RecX is a bacterial regulatory protein that modulates the recombinase RecA. The site addressed here was a stretch of helices and loops, with a hydrophobic patch bordered by charged side chains and exposed backbone.

Target sequence: MKKNKDETEKAKKYAFRLLSQRPYTEKELQDKLFKKGYTKIIVDTLQKGLKDLNFINDQEFALSYIETKLSEKPKGRYLLIQELQRKGICREVIEQSLNKLLPKKKESFLAMRLAERKIKEIKSLKKVPTKQRIYLYLRSRGFGEEIIEEVIGKINYATTEQQQIK

Starting minibinder, 72 residues: MSKKEKLVERVEILFEALKRFFEENPNTLEKPFERIIKRYSKAKNPEDLKEILEDALYLMRIAFSRYRRRKR

Predicted structure:
């Protein structure tokens, strides 16, 4: 009784120290607590309390993460899914967050802008922006086949045509 | 002053500080604050008040630490 209460208090102090530095996913915090040597019972009890008070919230973590990554150099949904899964967020929460912040229309728009920027970059290096090069680039950024094929089919090759003549 | 009354005073001082902080710095940590306030409204004994005080102190530590990191 007292021994478990003392261990729970130590685990709580440690968890809040981590949370003082940055937000954590449920899985990330759980892994830290297990590595510190706390039992499953103590970790599960603490995690429930932290979730009930909203000190950890995987939905909020996923939304913030996606917003940040989209405001930088955009990523397609498959790379975002992979990264959030590595952080231990369940598929349903990831999909809900992506449906809200990266619907198909927005994802297509971002992929088109990335492709246009990449075409300009390839041309500045005196190279031909082939469909293969654009495909591989968008694939590397985490866009799916449907989005990539749509972008490649819509991209303006007028400037590409000028490069090919030379 | 009773121990309960001292705990109530400490909780309310801390809540006032947190209210002022969030008025100037809105963020997602307002949700933990709202939930701690709800638990305070239901608190019946000194043990409940001690837990509320502890959670509020942890909230303040998180809020100030993350604020300073963003200001640097």

The binder's second helix lay against target residues D52 to F55, while its third ran along the target from K12 to P23. All structures and binding effects described here came from computation, not from experiment. Each round began from the best design so far, and its changes were carried forward only if they improved on it.

## Round 1: E54D and Y58F

On the binder's third helix, E54 formed a salt bridge with target K12, and Y58 rested against target K12 and F16. Predicted affinity for the E54D/Y58F variant fell sharply, and it could not be placed reliably on the target. The shorter acid may have reached the lysine less well, but its effect could not be separated from the loss of the tyrosine hydroxyl.

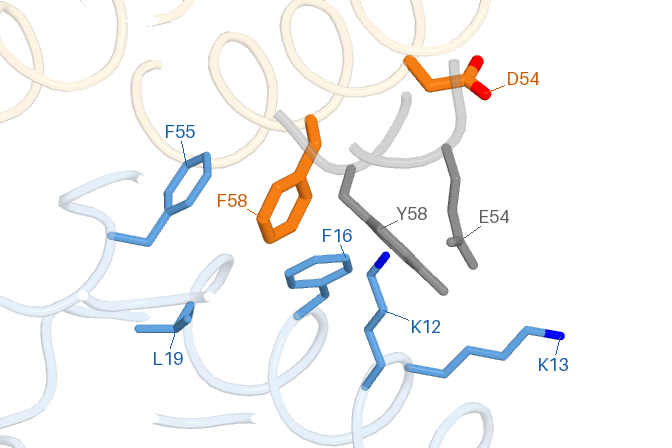
E54D and Y58F, with old side chains gray, new ones orange, and target residues including K12 and F16 blue. Each close-up shows one of several predicted models, with close polar atoms joined by dashes; the text counts only contacts that most of the models share.

## Round 2: R35L and R66W

Both binder arginines hydrogen-bonded to the target backbone: R35, on the second helix, at D52, and R66, on the third, at L19 and R22. All told, the R35L/R66W variant was predicted to bind far more weakly. No dependable binding arrangement emerged, possibly because neither hydrophobic replacement could reproduce those bonds.

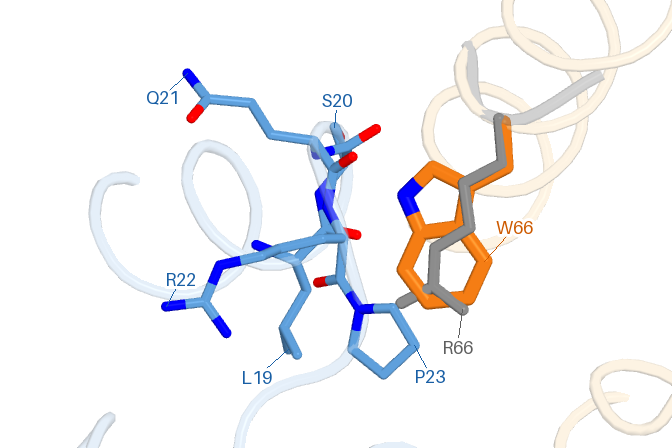
R66W overlaid on the earlier complex, near target L19, R22 and P23.

## Round 3: P32N and R66W

Binder P32, on the second helix, sat against target N54 and F55, while binder R66 lay against target P23 beside its backbone bonds. With P32N and R66W, the modelled complex seemed much more loosely bound, and its geometry was uncertain. Suspicion fell on the recurring tryptophan, although it was never tested alone.

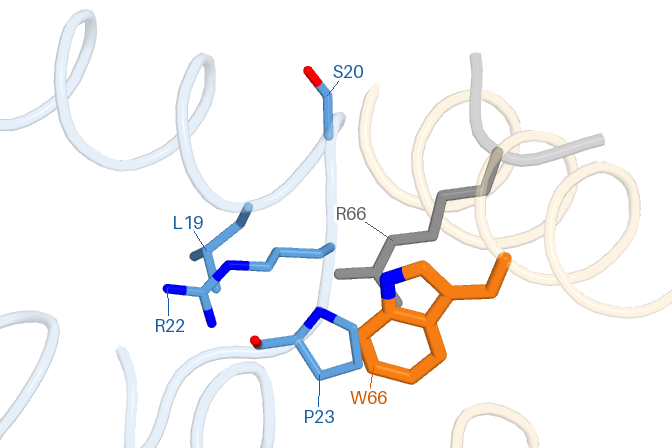
R66W beside target L19, S20, R22 and P23.

## Round 4: P32N and E54L

These changes replaced the binder proline beside target N54 and F55 and the glutamate paired with target K12. In the P32N/E54L variant, the binder's predicted hold was weaker. N32 added hydrogen bonds to the backbone of target L53 and N54, but L54 found no steady partner, and binder K31 left target N54. The lost salt bridge may have cost more than the new bonds repaid.

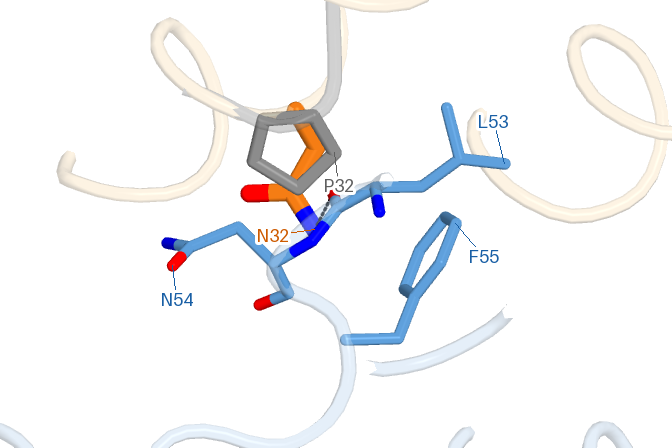
P32N beside target L53, N54 and F55.

## Round 5: R61H and R66L

On the binder's third helix, R61 only grazed target S20, whereas R66 bonded to the target backbone. In this binder, R61H with R66L greatly reduced predicted binding and left no trustworthy model of the complex. A leucine side chain cannot donate hydrogen bonds, so losing R66 was the likelier cause.

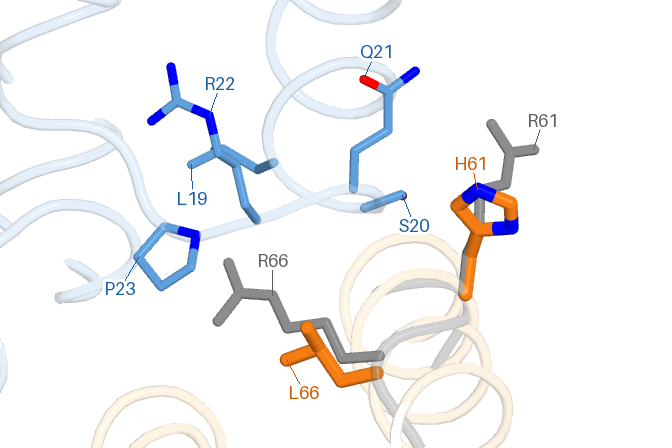
R61H and R66L overlaid on the earlier complex, along target L19 to P23.

## Round 6: R39M and I62M

Binder R39, on the second helix, touched target L53, and I62, on the third, nestled among target F16, L19, S20 and F55. The verdict on R39M/I62M was much worse predicted binding, with no clear placement. Flexible methionine may have filled the hydrophobic patch less well than branched isoleucine, though losing the arginine could also have mattered.

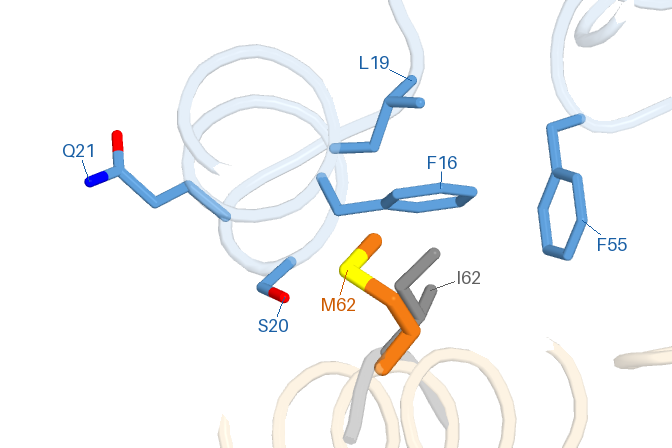
I62M overlaid on the earlier complex, among target F16, L19, S20 and F55.

## Round 7: R35K and R69F

Binder R35 leaned on target L53 and N54 while bonding to D52, and R69, late in the binder's third helix, touched target Q21. Predicted affinity for the R35K/R69F variant dropped steeply. The complex was too uncertain for its contacts to explain why.

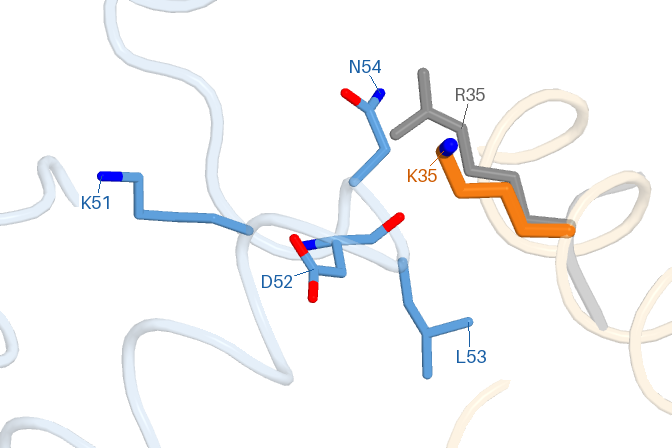
R35K overlaid on the earlier complex, near target D52, L53 and N54.

## Round 8: P32A and L59V

Binder P32 and L59 met target F55 from the second and third helices, respectively. Overall, the P32A/L59V variant was expected to bind far more weakly. Both smaller residues still reached F55, but the binder shifted, breaking its K31 salt bridge to target E60 and its R35 bond to target D52. The original side chains may have helped set the binder's seating.

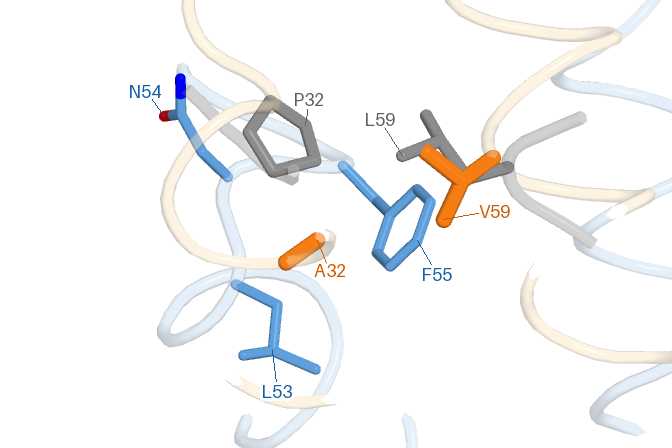
P32A and L59V around target L53, N54 and F55.

## Round 9: R35L and Y58G

Binder R35 bonded to the backbone of target D52, and the ring of Y58 lay against target K12 and F16. With R35L and Y58G, the modelled complex seemed more tightly bound, and this variant replaced the starting binder as the best design so far.

L35 rested on target L53, G58 scarcely reached target F16, and binder I36 gained contact with target L53 and F55, although binder K31 lost its salt bridge. Leucine suits a nonpolar neighbour, and removing the bulky ring may have let the helices settle onto the hydrophobic patch. Neither change could be credited alone.

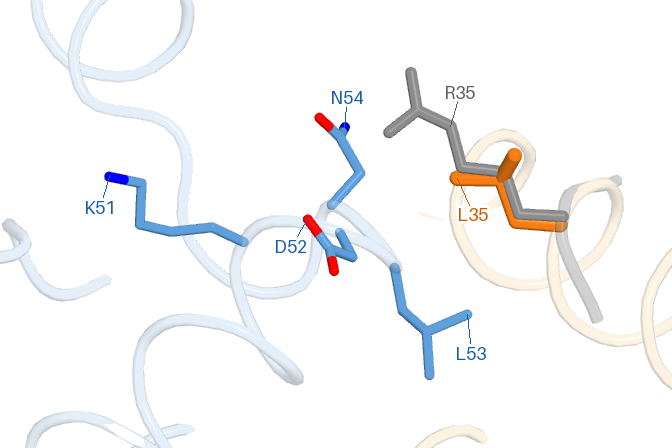
R35L beside target D52, L53 and N54.

## Round 10: L35Y and R39E

Binder L35 and R39, a helical turn apart, both touched target L53. In the L35Y/R39E variant, the predicted hold on the target was far weaker. Y35 still met L53, but E39 had no lasting contact. The binder moved, taking its I36 off target L53 and bringing its E51 and D55 near the like-charged target E9. Extra bulk, the reversed charge or both may have unseated it.

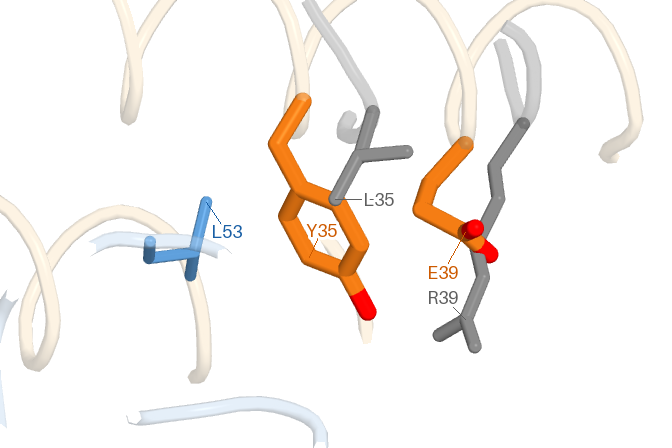
L35Y and R39E near target L53, with the earlier binder overlaid on the variant.

## Round 11: P32E and L59I

Binder P32 and L59 both still pressed against target F55. Together, P32E and L59I severely reduced computed binding, and no reliable arrangement was found. A charge beside the aromatic ring, or branching closer to the helix backbone, might have disturbed the fit.

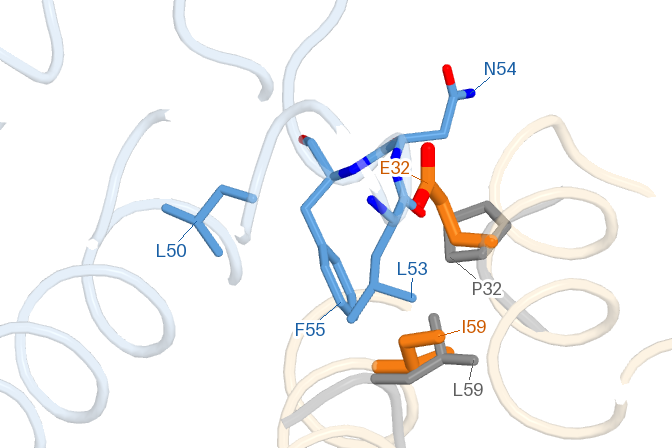
P32E and L59I overlaid on the earlier complex, near target L53, N54 and F55.

## Round 12: L35K and G58Y

Binder L35 lay on target L53, while G58 barely brushed target F16. For the L35K/G58Y variant, the prediction was worse binding. K35 touched target L53 and N54, the restored tyrosine met target K12 and F16, and binder K31 regained its salt bridge. Yet binder I36 lost target L53 and F55, suggesting that its hydrophobic contacts were worth more than those recovered.

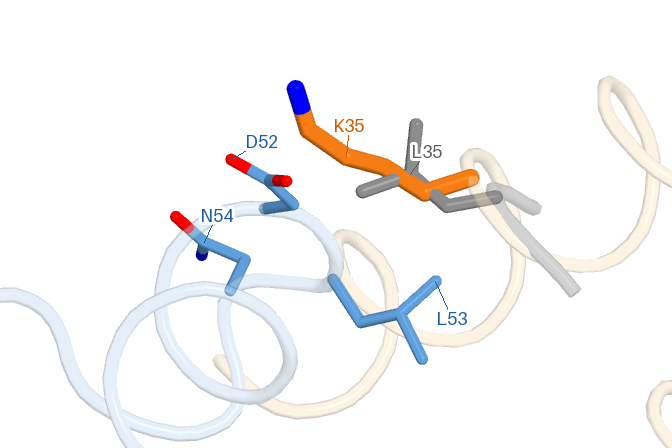
L35K beside target D52, L53 and N54.

## Round 13: E51F and E54R

On the binder's third helix, E51 hardly touched target K12, and E54 now sat near target E9, another acid. Predicted affinity for the E51F/E54R variant went far down, with no credible placement. Arginine might have been expected to suit E9, but it could also have been repelled by target K12, and the phenylalanine's role remained unknown.

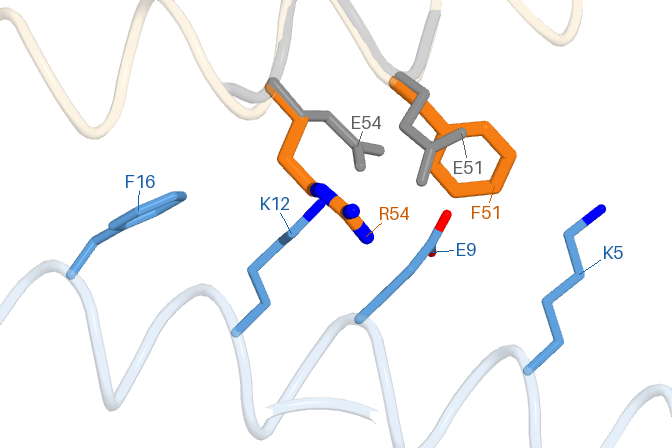
E51F and E54R overlaid on the earlier complex, near target K5, E9, K12 and F16.

## Round 14: I62E and R66P

Binder I62 occupied the hydrophobic patch, and R66 bonded to the backbone of target L19 and R22. All told, the I62E/R66P variant was predicted to bind much more weakly, and its position was unresolved. Either change could have been responsible, since burying an acid is costly, and proline both disrupts helices and lacks arginine's hydrogen-bond donors.

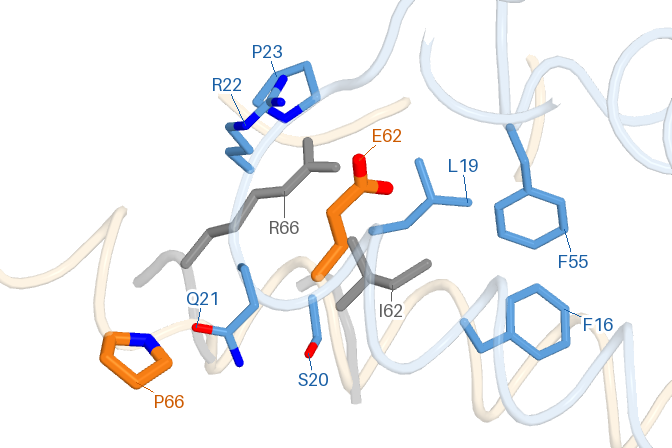
I62E and R66P overlaid on the earlier complex, near target F16, L19, R22 and F55.

## Round 15: P32Q and E47Y

Binder P32 contacted target N54 and F55, while E47, on the third helix, only skimmed target K5. With P32Q and E47Y, the modelled complex seemed more loosely bound. Q32 bonded to the backbone of target N54 and Y47 leaned on target K5, but binder R66 lost its contacts with target R22 and P23. That distant loss may have outweighed the local gains.

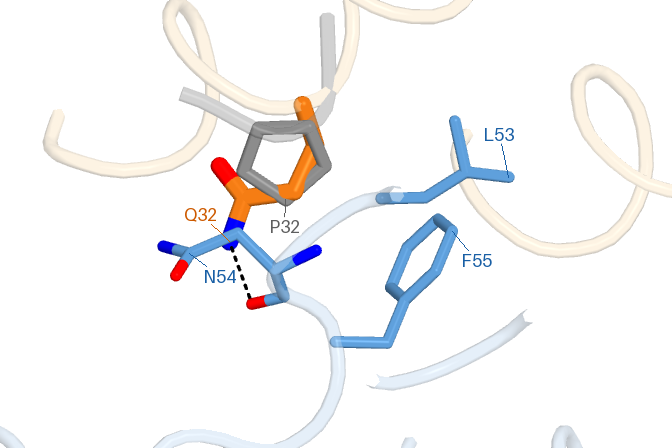
P32Q beside target L53, N54 and F55.

## Round 16: P32G and D55A

Binder P32 rested on the target loop at N54, and D55, on the third helix, formed a salt bridge with target K12 while touching target L53. In the P32G/D55A variant, the computed hold was much weaker, and no convincing complex formed. Alanine could not keep the charge pair, and glycine may have loosened the second helix.

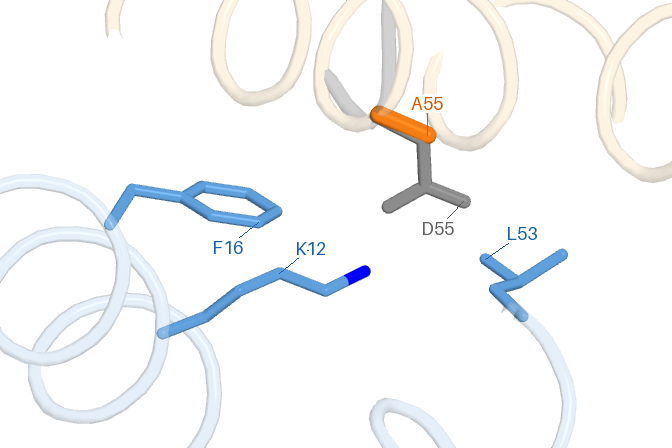
D55A overlaid on the earlier complex, near target K12, F16 and L53.

## Round 17: E54K and D55F

Binder E54 lay near target E9, and its neighbour D55 paired with target K12. In this binder, E54K with D55F cut predicted binding heavily, leaving the arrangement in doubt. As in the preceding round, losing the D55 salt bridge was a plausible cause, though not an isolated one.

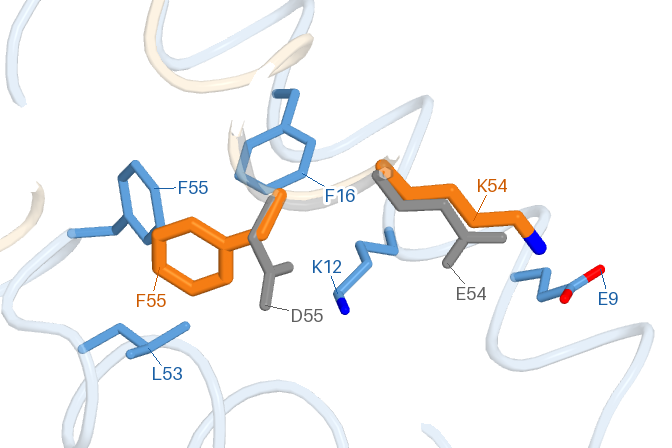
E54K and D55F overlaid on the earlier complex, near target E9, K12 and L53.

## Round 18: P32N and E54L

Binder P32 touched target N54 and F55 without hydrogen bonding, and binder E54 remained close to the acidic target E9. The P32N/E54L variant was predicted to bind better, and both changes were kept. N32 preserved the proline's contacts and bonded to the backbone of target L53 and N54, while L54 rested against target E9. Binder R66 let go of target R22.

The same pair had lowered predicted affinity in round 4, when E54 still formed a salt bridge with target K12. After R35L and Y58G, replacing it probably relieved a repulsion instead of removing an attraction. A rejected change can therefore deserve another try once its surroundings have altered.

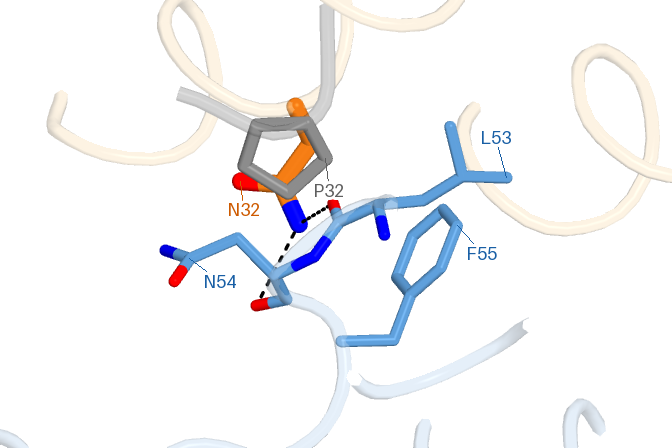
P32N with target L53, N54 and F55.

## What the predictions favored

The best design overall carried P32N, R35L, E54L and Y58G. Its interface was modelled with confidence, and its predicted binding was far better than that of the starting binder.

Final sequence: MSKKEKLVERVEILFEALKRFFEENPNTLEKNFELIIKRYSKAKNPEDLKEILLDALGLMRIAFSRYRRRKR

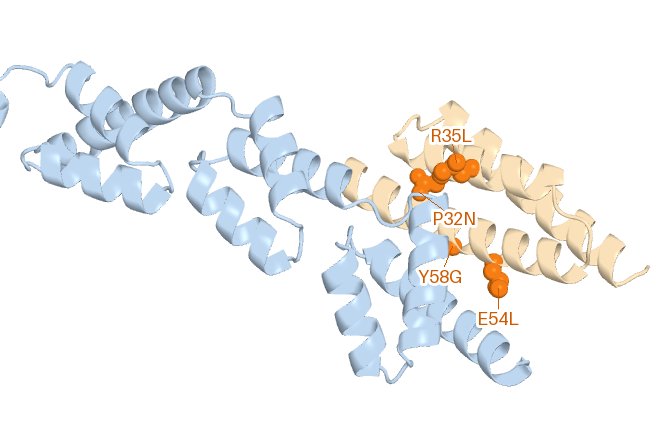
The final complex, with the target pale blue, the binder pale orange and side chains that differ from the start as orange spheres.

The predictions favored a binder that covered the target's F16, L19, L53 and F55 with aliphatic side chains, supplied by L35, I36, L59 and I62. Leucine at binder position 35 together with glycine at 58 appeared to bring I36 into contact. Variants that altered L59 or I62, or put tyrosine at 35 and an acid at 39, fared much worse.

Around that core, the models favored hydrogen bonds to the target backbone, from asparagine at binder position 32 and arginine at 66. They also favored an acid at binder position 55 for target K12, and leucine at 54 once that position faced target E9. Every variant that replaced binder R66 or D55 had much weaker predicted binding. Because changes always came in pairs, these preferences remained inferences, but they argued against giving up those polar anchors or placing charge in the hydrophobic patch.